# Substitutions in a nanobody against a Nocardioides DUF2384 protein

This site on the DUF2384 domain-containing protein from Nocardioides posed a problem of mixed chemistry. Tryptophan, leucine and methionine side chains lay among amides, carboxylates and exposed backbone, spread over helices and loops. A binder had to cover the nonpolar surface without leaving buried polar groups short of partners.

Target sequence: MHPYFAAIGPFYDEQGAAHWLGNITPRELERRRDRHQVLAMQTLDGTWLFPAWQLTPDGHVLLPLLPALRALAGLDRWLAGAWLINGHPALDGQSPRQALSGGADPKWIATLALQDQNSMVS

Starting nanobody (VHH) sequence: QVQLVESGGGVVQAGGSLRLSCAASGSTIDGSTLAWYRQAPGNVRRLVAAILTLGDATNYEDSVRGRFTISRDNAENTVSLQMNSLKPEDTAIYYCNVWRYGPGFLTSLNSWGQGTQVTVSS

In silico complex, binder last:
């Protein structure tokens, strides 16, 4: 079990995520995952997991999340998930997830993501 | 690592202006998230404004937006806060913060200044 599992969860598996995204096909879910249009991470045994909090009641990924997902595409997927749920000094201790849900500017959050990712990988 | 020294605080009448400055030494502030926080008597420390090195992107607490301006100067290794149209509720100790993630995902820099008092009299 990945160390961030409890912090990022709860999760849907592939079948659940496809269902909540409007009954999309497994191939379409794979495409969105690989293009970072949905937040996803993989267990050691190869199971794909999708944090449930990103899914809106109308069957979409929380739209303000998308710029940050693109910004985090170069980072390990578990670390991207951890970044999104950890409290951040630039956000008054809120996580990026909390800030985006509360109406924070998605472009500002994506810029923060890019800056943090650059310092993490160097 | 990084030492931070705030200056520019003082006593001012409501409607007046002050400019706070935070001088950093020991390391460059480039690549870091820079912020001003404030702590009013009996309250927790709260974020006022943040600025990213990437794109000079800024974010402000709602109550100061339009009145306060955060800026940085990499050549002088400083971050500043211009405070206009000051109100009695702006009375607080103001703290400068420099924050950065590092390789391996842990915080590589999280430094605070000693604080500078701002008192706005009615």
């Amino acid at each position: 079990m990945h160390p961030y599992f409890a912090a990022i969860g709860p999760f849907y598996d592939e079948q659940g995520a496809a269902h909540w995204l409007g009954n999309i096909t497994p191939r379409e879910l794979e495409r969105r995952r690989d293009r970072h249009q949905v937040l996803a991470m993989q267990t050691l045994d190869g199971t794909w997991l999708f944090p449930a909090w990103q899914l809106t009641p109308d069957g979409h990924v929380l739209l303000p999340l998308l710029p940050a997902l693109r910004a985090l595409a170069g980072l390990d997927r578990w670390l991207a998930g951890a970044w999104l749920i950890n409290g951040h000094p630039a956000l008054d201790g809120q996580s990026p997830r909390q800030a985006l849900s509360g109406g924070a500017d998605p472009k500002w959050i994506a810029t923060l993501a890019l800056q943090d990712q650059n310092s993490m990988v160097s | 690592q990084v030492q931070l020294v705030e200056s520019g605080g003082g006593v001012v009448q409501a409607g007046g202006s002050l400019r706070l400055s935070c001088a950093a030494s020991g390391s460059t502030i480039d690549g870091s998230t820079l912020a001003w926080y404030r702590q009013a008597p009996g309250n927790v420390r709260r974020l006022v404004a943040a600025i990213l090195t990437l794109g000079d992107a800024t974010n402000y607490e709602d109550s100061v937006r339009g009145r306060f301006t955060i800026s940085r100067d990499n050549a002088e290794n400083t971050v500043s806060l211009q405070m206009n149209s000051l109100k009695p509720e702006d009375t607080a100790i103001y703290y400068c913060n420099v924050w950065r993630y590092g390789p391996g995902f842990l915080t590589s820099l999280n430094s605070w200044g000693q604080g500078t008092q701002v008192t706005v009299s009615s």

Every structure and binding outcome here was computed rather than measured. Residues are numbered sequentially along each chain, not by an antibody convention.

In the starting model, the binder's CDR2 loop lay against the target helix running from Trp108 to Gln115, and CDR1 also hydrogen-bonded to Gln115. Framework residues met the target loop from Pro89 to Asp92, while CDR3 reached a surface that included target Trp83 and Met120. Each trial was made from the best design so far, called the parent, and compared with it.

## Trial 1: A50F/T58N/Y101R

My reading of the prediction was that A50F/T58N/Y101R greatly weakened binding. In the parent, binder Ala50 sat against target Ala90 and Trp108, binder Thr58 grazed that tryptophan, and binder Tyr101 lay against target Trp83, Asp116 and Met120. The variant could not be placed reliably. Crowding at position 50 and a charge replacing the ring at 101 were both plausible causes, but they were not separated.

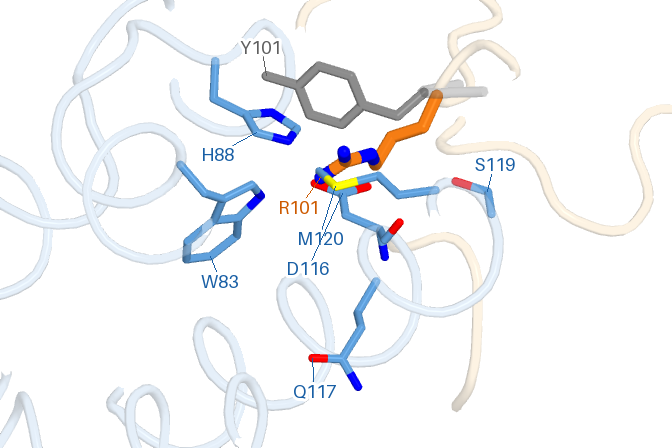
Y101R with target Trp83, Asp116 and Met120, showing the old side chain in gray, the new one in orange and target residues in blue. The close-ups each come from a single predicted structure, whose polar contacts are dashed; the discussion ignores those that don't recur across predictions.

## Trial 2: T58P

T58P: predicted binding deteriorated sharply versus the parent. Binder Thr58 had made only marginal contact with target Trp108, yet no dependable complex emerged with proline. That contact seemed too small to explain the loss. Proline removes the backbone NH and restricts backbone angles, so it may have distorted the CDR2 segment that held binder Ala57 and Asn59 against the tryptophan.

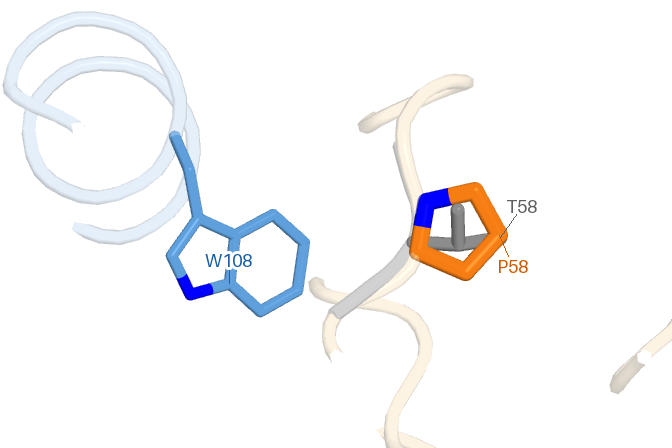
T58P with target Trp108.

## Trial 3: Y101G

The Y101G variant was dropped, as it was predicted to bind far worse. Binder Tyr101 had covered target Trp83, Asp116 and Met120 and hydrogen-bonded through its backbone to target Ser119. With glycine, the binding geometry became uncertain. This lone substitution showed that the position mattered, probably because glycine both removed the packing surface and loosened CDR3.

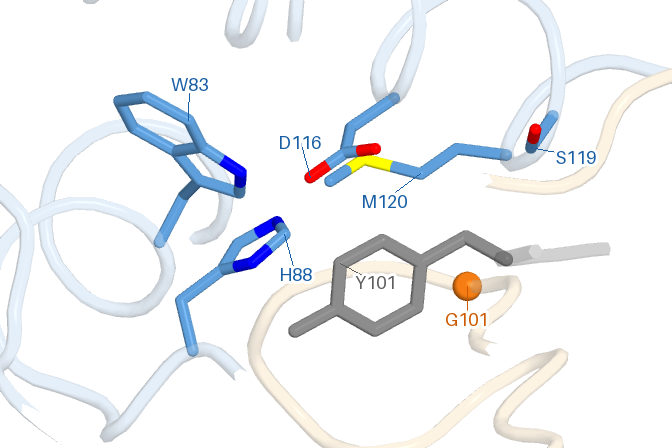
Y101G with target Trp83, Asp116, Ser119 and Met120.

## Trial 4: N59W/W99N/F105M

From the model, I expected N59W/W99N/F105M to weaken binding severely. Binder Asn59 had rested on target Trp108, binder Trp99 on target Pro89, and binder Phe105 on target Leu79 and Met120. No trustworthy new contacts could be read. Aromatic rings pack well against proline, so losing the ring at 99 may have hurt, as may the added bulk at 59.

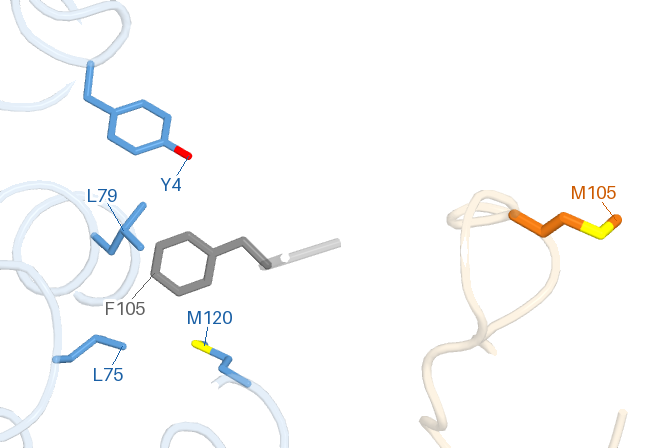
F105M with target Tyr4, Leu75, Leu79 and Met120.

## Trial 5: L52E/L54G

L52E/L54G: computed binding fell far below that of the parent. Binder Leu52 had nestled against target Trp108, Thr111, Leu112 and Gln115, and binder Leu54 against target Thr111, Leu114 and Gln115. The variant had no well-defined placement. I inferred that this helix face suited nonpolar cover, since glutamate is costly to bury and glycine offers no side chain to pack.

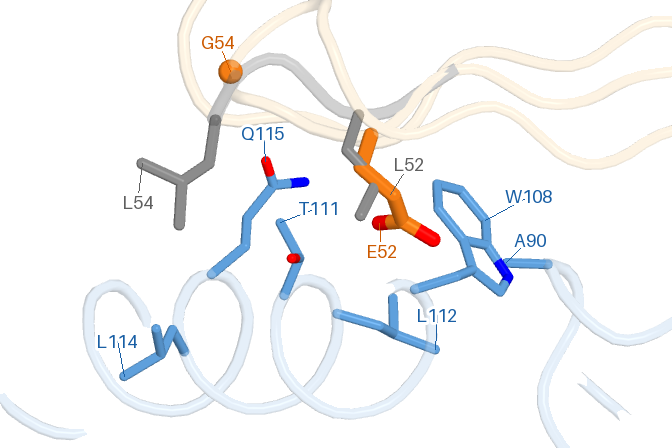
L52E/L54G with target Trp108, Thr111, Leu112, Leu114 and Gln115.

## Trial 6: W99F/Y101F/P103R

The W99F/Y101F/P103R variant was a keeper, predicted to bind better, and became the parent. Binder Phe99 retained the tryptophan's contact with target Pro89 and added target His88. Binder Phe101 preserved the tyrosine's packing and backbone hydrogen bond, suggesting that the hydroxyl was dispensable.

Binder Pro103 had simply rested against target Ser122, whereas Arg103 also hydrogen-bonded to that residue's backbone. Arginine supplies donors that proline lacks, but the gain could not be assigned to any one of these CDR3 substitutions.

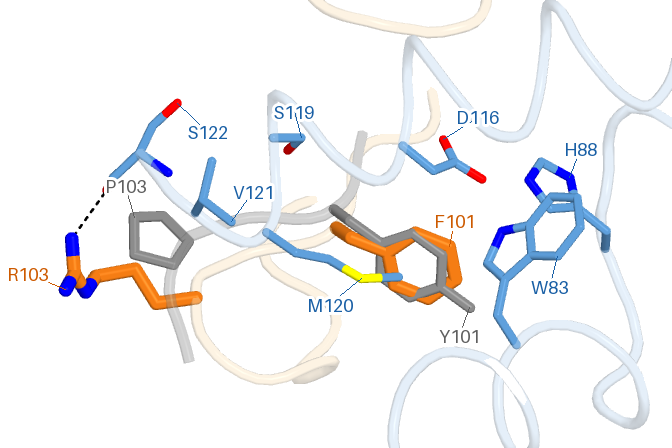
Y101F/P103R with target Trp83, Asp116, Met120 and Ser122.

## Trial 7: L109I

The prediction suggested that L109I strengthened binding, and it was carried forward. Binder Leu109 had no persistent target contact, and Ile109 only brushed target Val121.

More changed elsewhere. The backbone of binder Gly31 gained hydrogen bonds to target Gln115 and Ser119, and binder Tyr37 settled against target Pro89. Hydrogen bonds from binder Thr33 to target Gln115 and from the binder Phe101 backbone to target Ser119 disappeared, as did packing of binder Ala50 on target Trp108. The beta-branched isoleucine may have acted indirectly, by adjusting how CDR3 sat.

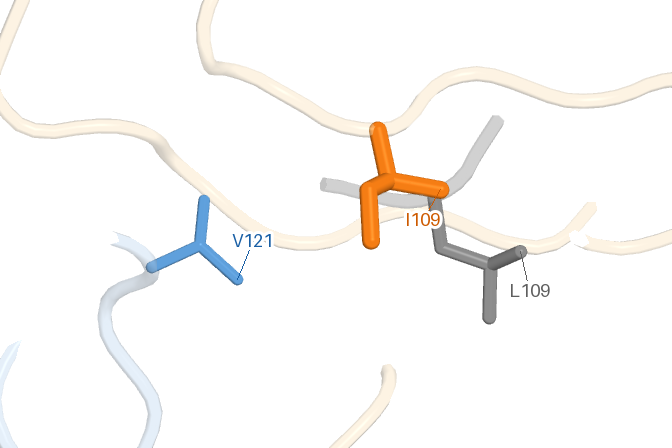
L109I with target Val121.

## Trial 8: L54F/T58L

L54F/T58L: modelled binding deteriorated greatly versus the parent. Binder Leu54 had contacted target Leu114 and Gln115, with a backbone hydrogen bond to the latter, while binder Thr58 skimmed target Trp108. The variant gave no credible complex. Both replacements were hydrophobic, so nonpolar character alone was evidently insufficient. The ring may have fitted poorly, or CDR2 may have depended on threonine for its shape.

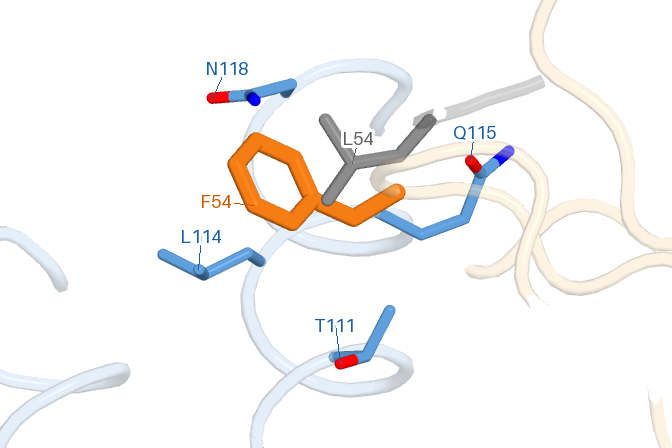
L54F with target Thr111, Leu114, Gln115 and Asn118.

## Trial 9: N97Y/F99L/R103F

The N97Y/F99L/R103F variant was discarded, with much worse predicted binding. Binder Asn97 had lightly touched target Pro89, and binder Phe99 had covered target His88 and Pro89. In this parent, binder Arg103 lay along target Met120 and made backbone hydrogen bonds with target Tyr4 and Val121. The new arrangement was unresolved. Extra bulk at 97 or 103 could have displaced CDR3, and leucine at 99 gave up a flat aromatic face.

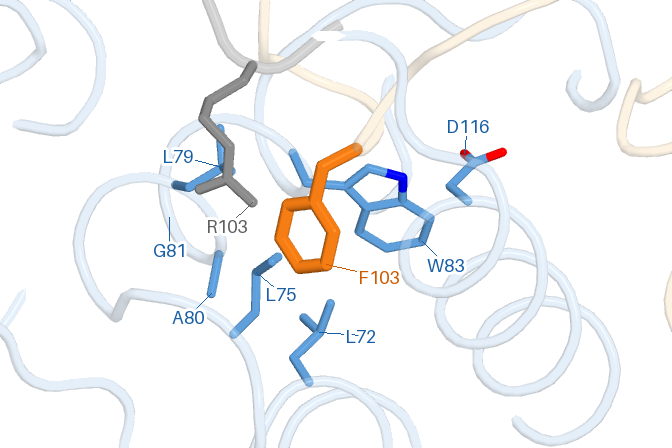
R103F with target Leu75, Leu79, Trp83 and Asp116.

## Trial 10: F105P

My reading was that F105P left predicted binding essentially unchanged, so the parent stayed. Binder Phe105 had by now no lasting target contact. Pro105 met target Tyr4, and binder Ile109 packed more closely on target Val121. This part of CDR3 apparently tolerated a constrained backbone, although the added contacts brought no clear benefit.

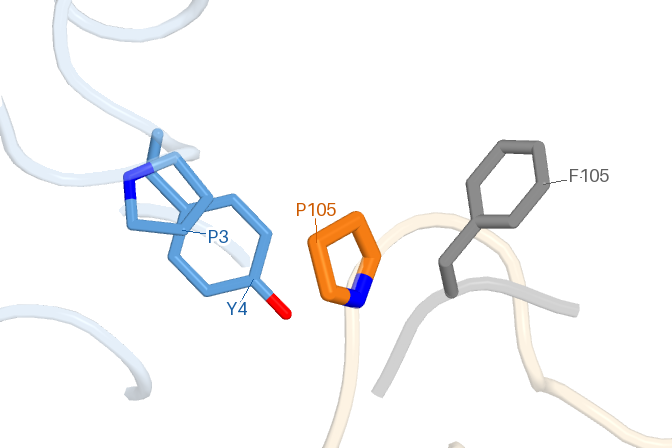
F105P with target Pro3 and Tyr4.

## Trial 11: N59H/N97H/F101L

N59H/N97H/F101L: predicted binding dropped steeply from the parent. Binder Asn59 had leaned on target Trp108, and binder Asn97 had grazed target Pro89. Binder Phe101 had spanned target Leu79, Trp83, Asp116 and Met120. The variant's position on the target was uncertain. Leucine may have covered that patch less well than a ring, though either histidine could also have been responsible.

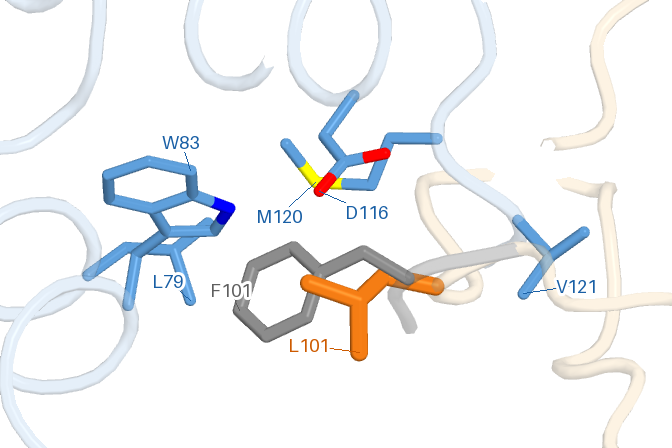
F101L with target Leu79, Trp83, Asp116 and Met120.

## Trial 12: L54I

The L54I variant brought no real gain or loss in predicted binding and was not adopted. Like the leucine, binder Ile54 lay against target Leu114 and Gln115 and kept the backbone hydrogen bond to Gln115. An aliphatic side chain of this size seemed adequate with either branching pattern.

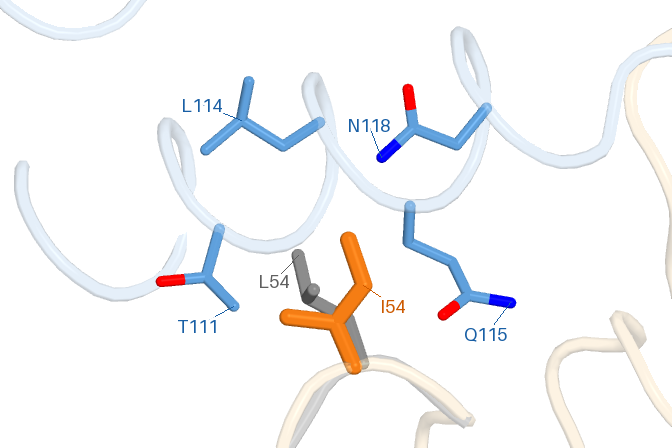
L54I with target Thr111, Leu114 and Gln115.

## Trial 13: L106G/S108H

From the model, I expected L106G/S108H to strengthen binding, and this variant became the parent. Neither leucine nor glycine at binder position 106 held a steady contact. Binder Ser108 had brushed target Val121, while His108 brushed target Asn86.

The new packing appeared elsewhere, with binder Phe101 reaching target Asn86 and binder Phe105 meeting target Pro3 and Tyr4. Glycine permits turns that other residues disfavor, so the pair may have reshaped CDR3 to present those rings better. Neither substitution was tested alone.

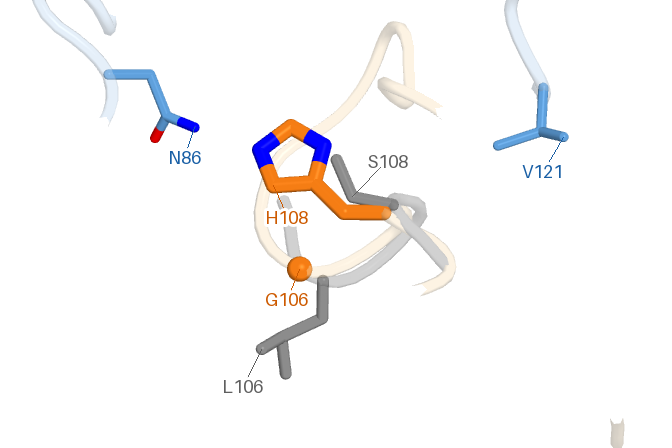
L106G/S108H with target Asn86 and Val121.

## Trial 14: N59F

N59F: computed binding deteriorated severely versus the parent. Binder Asn59 had packed against target Trp108, and phenylalanine left no reliable bound arrangement. A ring beside tryptophan might have been expected to stack, but the site appeared to favor the small polar amide. This agreed with the earlier variants carrying tryptophan or histidine here, and this time the position was isolated.

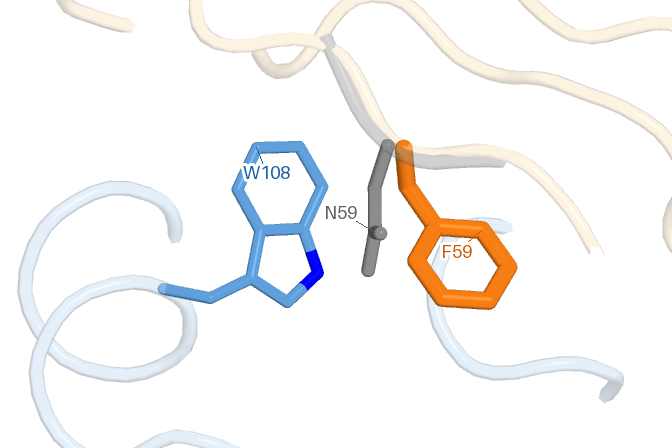
N59F with target Trp108.

## Trial 15: T53N/T107G

The T53N/T107G variant was set aside, predicted to bind far worse. The backbone of binder Thr53 had hydrogen-bonded to target Gln115, which Asn53 scarcely reached. Binder Gly107 lost the threonine's light contact with target Val121 and Ser122.

The nanobody also shifted, separating binder Leu52 from target Thr111 and breaking the backbone hydrogen bond from binder Arg103 to target Tyr4. Either threonine may have helped hold its loop in register.

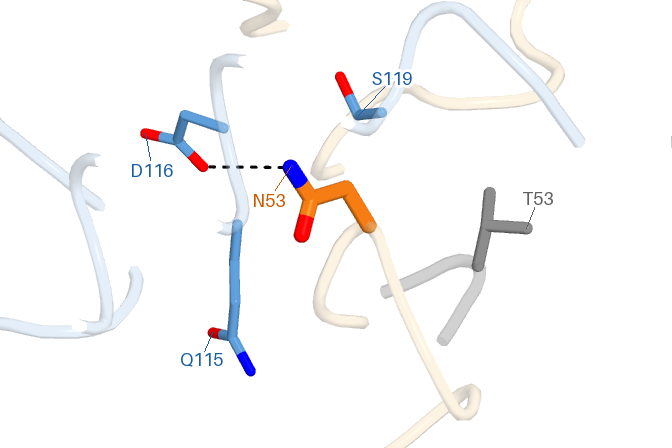
T53N with target Gln115, Asp116 and Ser119.

## Trial 16: L52W/R100Q

The prediction suggested that L52W/R100Q weakened binding greatly. Binder Leu52 had fitted among target Trp108, Thr111, Leu112 and Gln115, and binder Arg100 had lain against target Ser119 and Val121. No convincing complex was obtained. Tryptophan may have overfilled the leucine's space, although the shorter, uncharged residue at 100 remained another explanation.

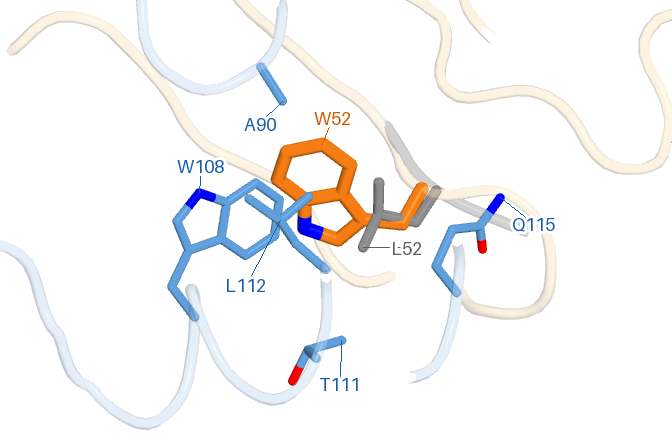
L52W with target Trp108, Thr111, Leu112 and Gln115.

## Trial 17: H108F

H108F: predicted binding fell far short of the parent. Binder His108 had made glancing contact with target Asn86, whereas Phe108 found no steady partner and the nanobody moved on the target. So slight a contact did not explain so large a loss. Since serine and histidine were both accommodated, a polar residue here may have supported the loop's conformation.

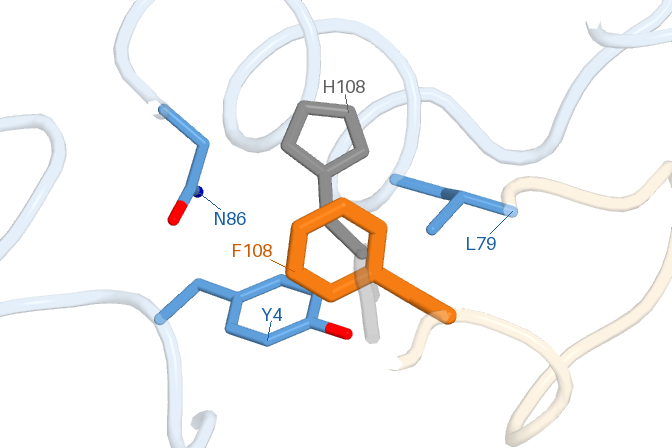
H108F with target Tyr4, Leu79 and Asn86.

## The resulting design

The best design was the variant from trial 13, carrying W99F/Y101F/P103R/L106G/S108H/L109I, all in CDR3. It was predicted to bind far better than the starting nanobody, and its interface was modelled with confidence.

Final sequence: QVQLVESGGGVVQAGGSLRLSCAASGSTIDGSTLAWYRQAPGNVRRLVAAILTLGDATNYEDSVRGRFTISRDNAENTVSLQMNSLKPEDTAIYYCNVFRFGRGFGTHINSWGQGTQVTVSS

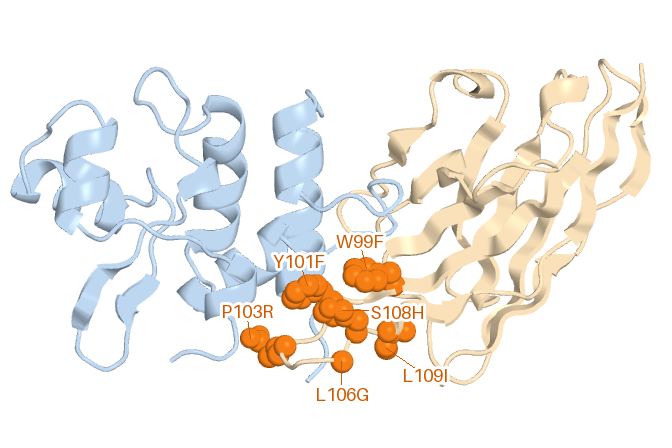
The whole final complex, with the target in pale blue, the binder in pale orange and side chains that differ from the start as orange spheres.

## What this target wants from a binder

Along the target helix from Trp108 to Gln115, the predictions favored retaining binder Leu52, leucine or isoleucine at 54, and the small amide of Asn59. Target Gln115 was a hub for hydrogen bonds from the binder backbone at Gly31, Ser32, Thr53 and Leu54. Binder Tyr37, Leu47, Ala50 and Phe99 held the target loop from His88 to Asp92, though the first two were never varied.

In CDR3, the predictions favored an aromatic ring at 101 against target Trp83, Asn86, Asp116 and Met120. Binder Arg103 packed on target Leu79 and Met120, and both it and Phe101 paired with the backbone of target Val121. Binder Ile109 and the Gly106/His108 pair seemed to help mainly through loop shape, while position 105 accepted phenylalanine or proline.

The clearest things to avoid in the binder were proline at 58, phenylalanine at 59 or 108, and glycine at 101, each strongly disfavored on its own. Charge at 52, glycine at 54 and large rings at 50, 52 or 54 were suspect too, but appeared only in combinations. Light contact did not make a position safe to change in these models.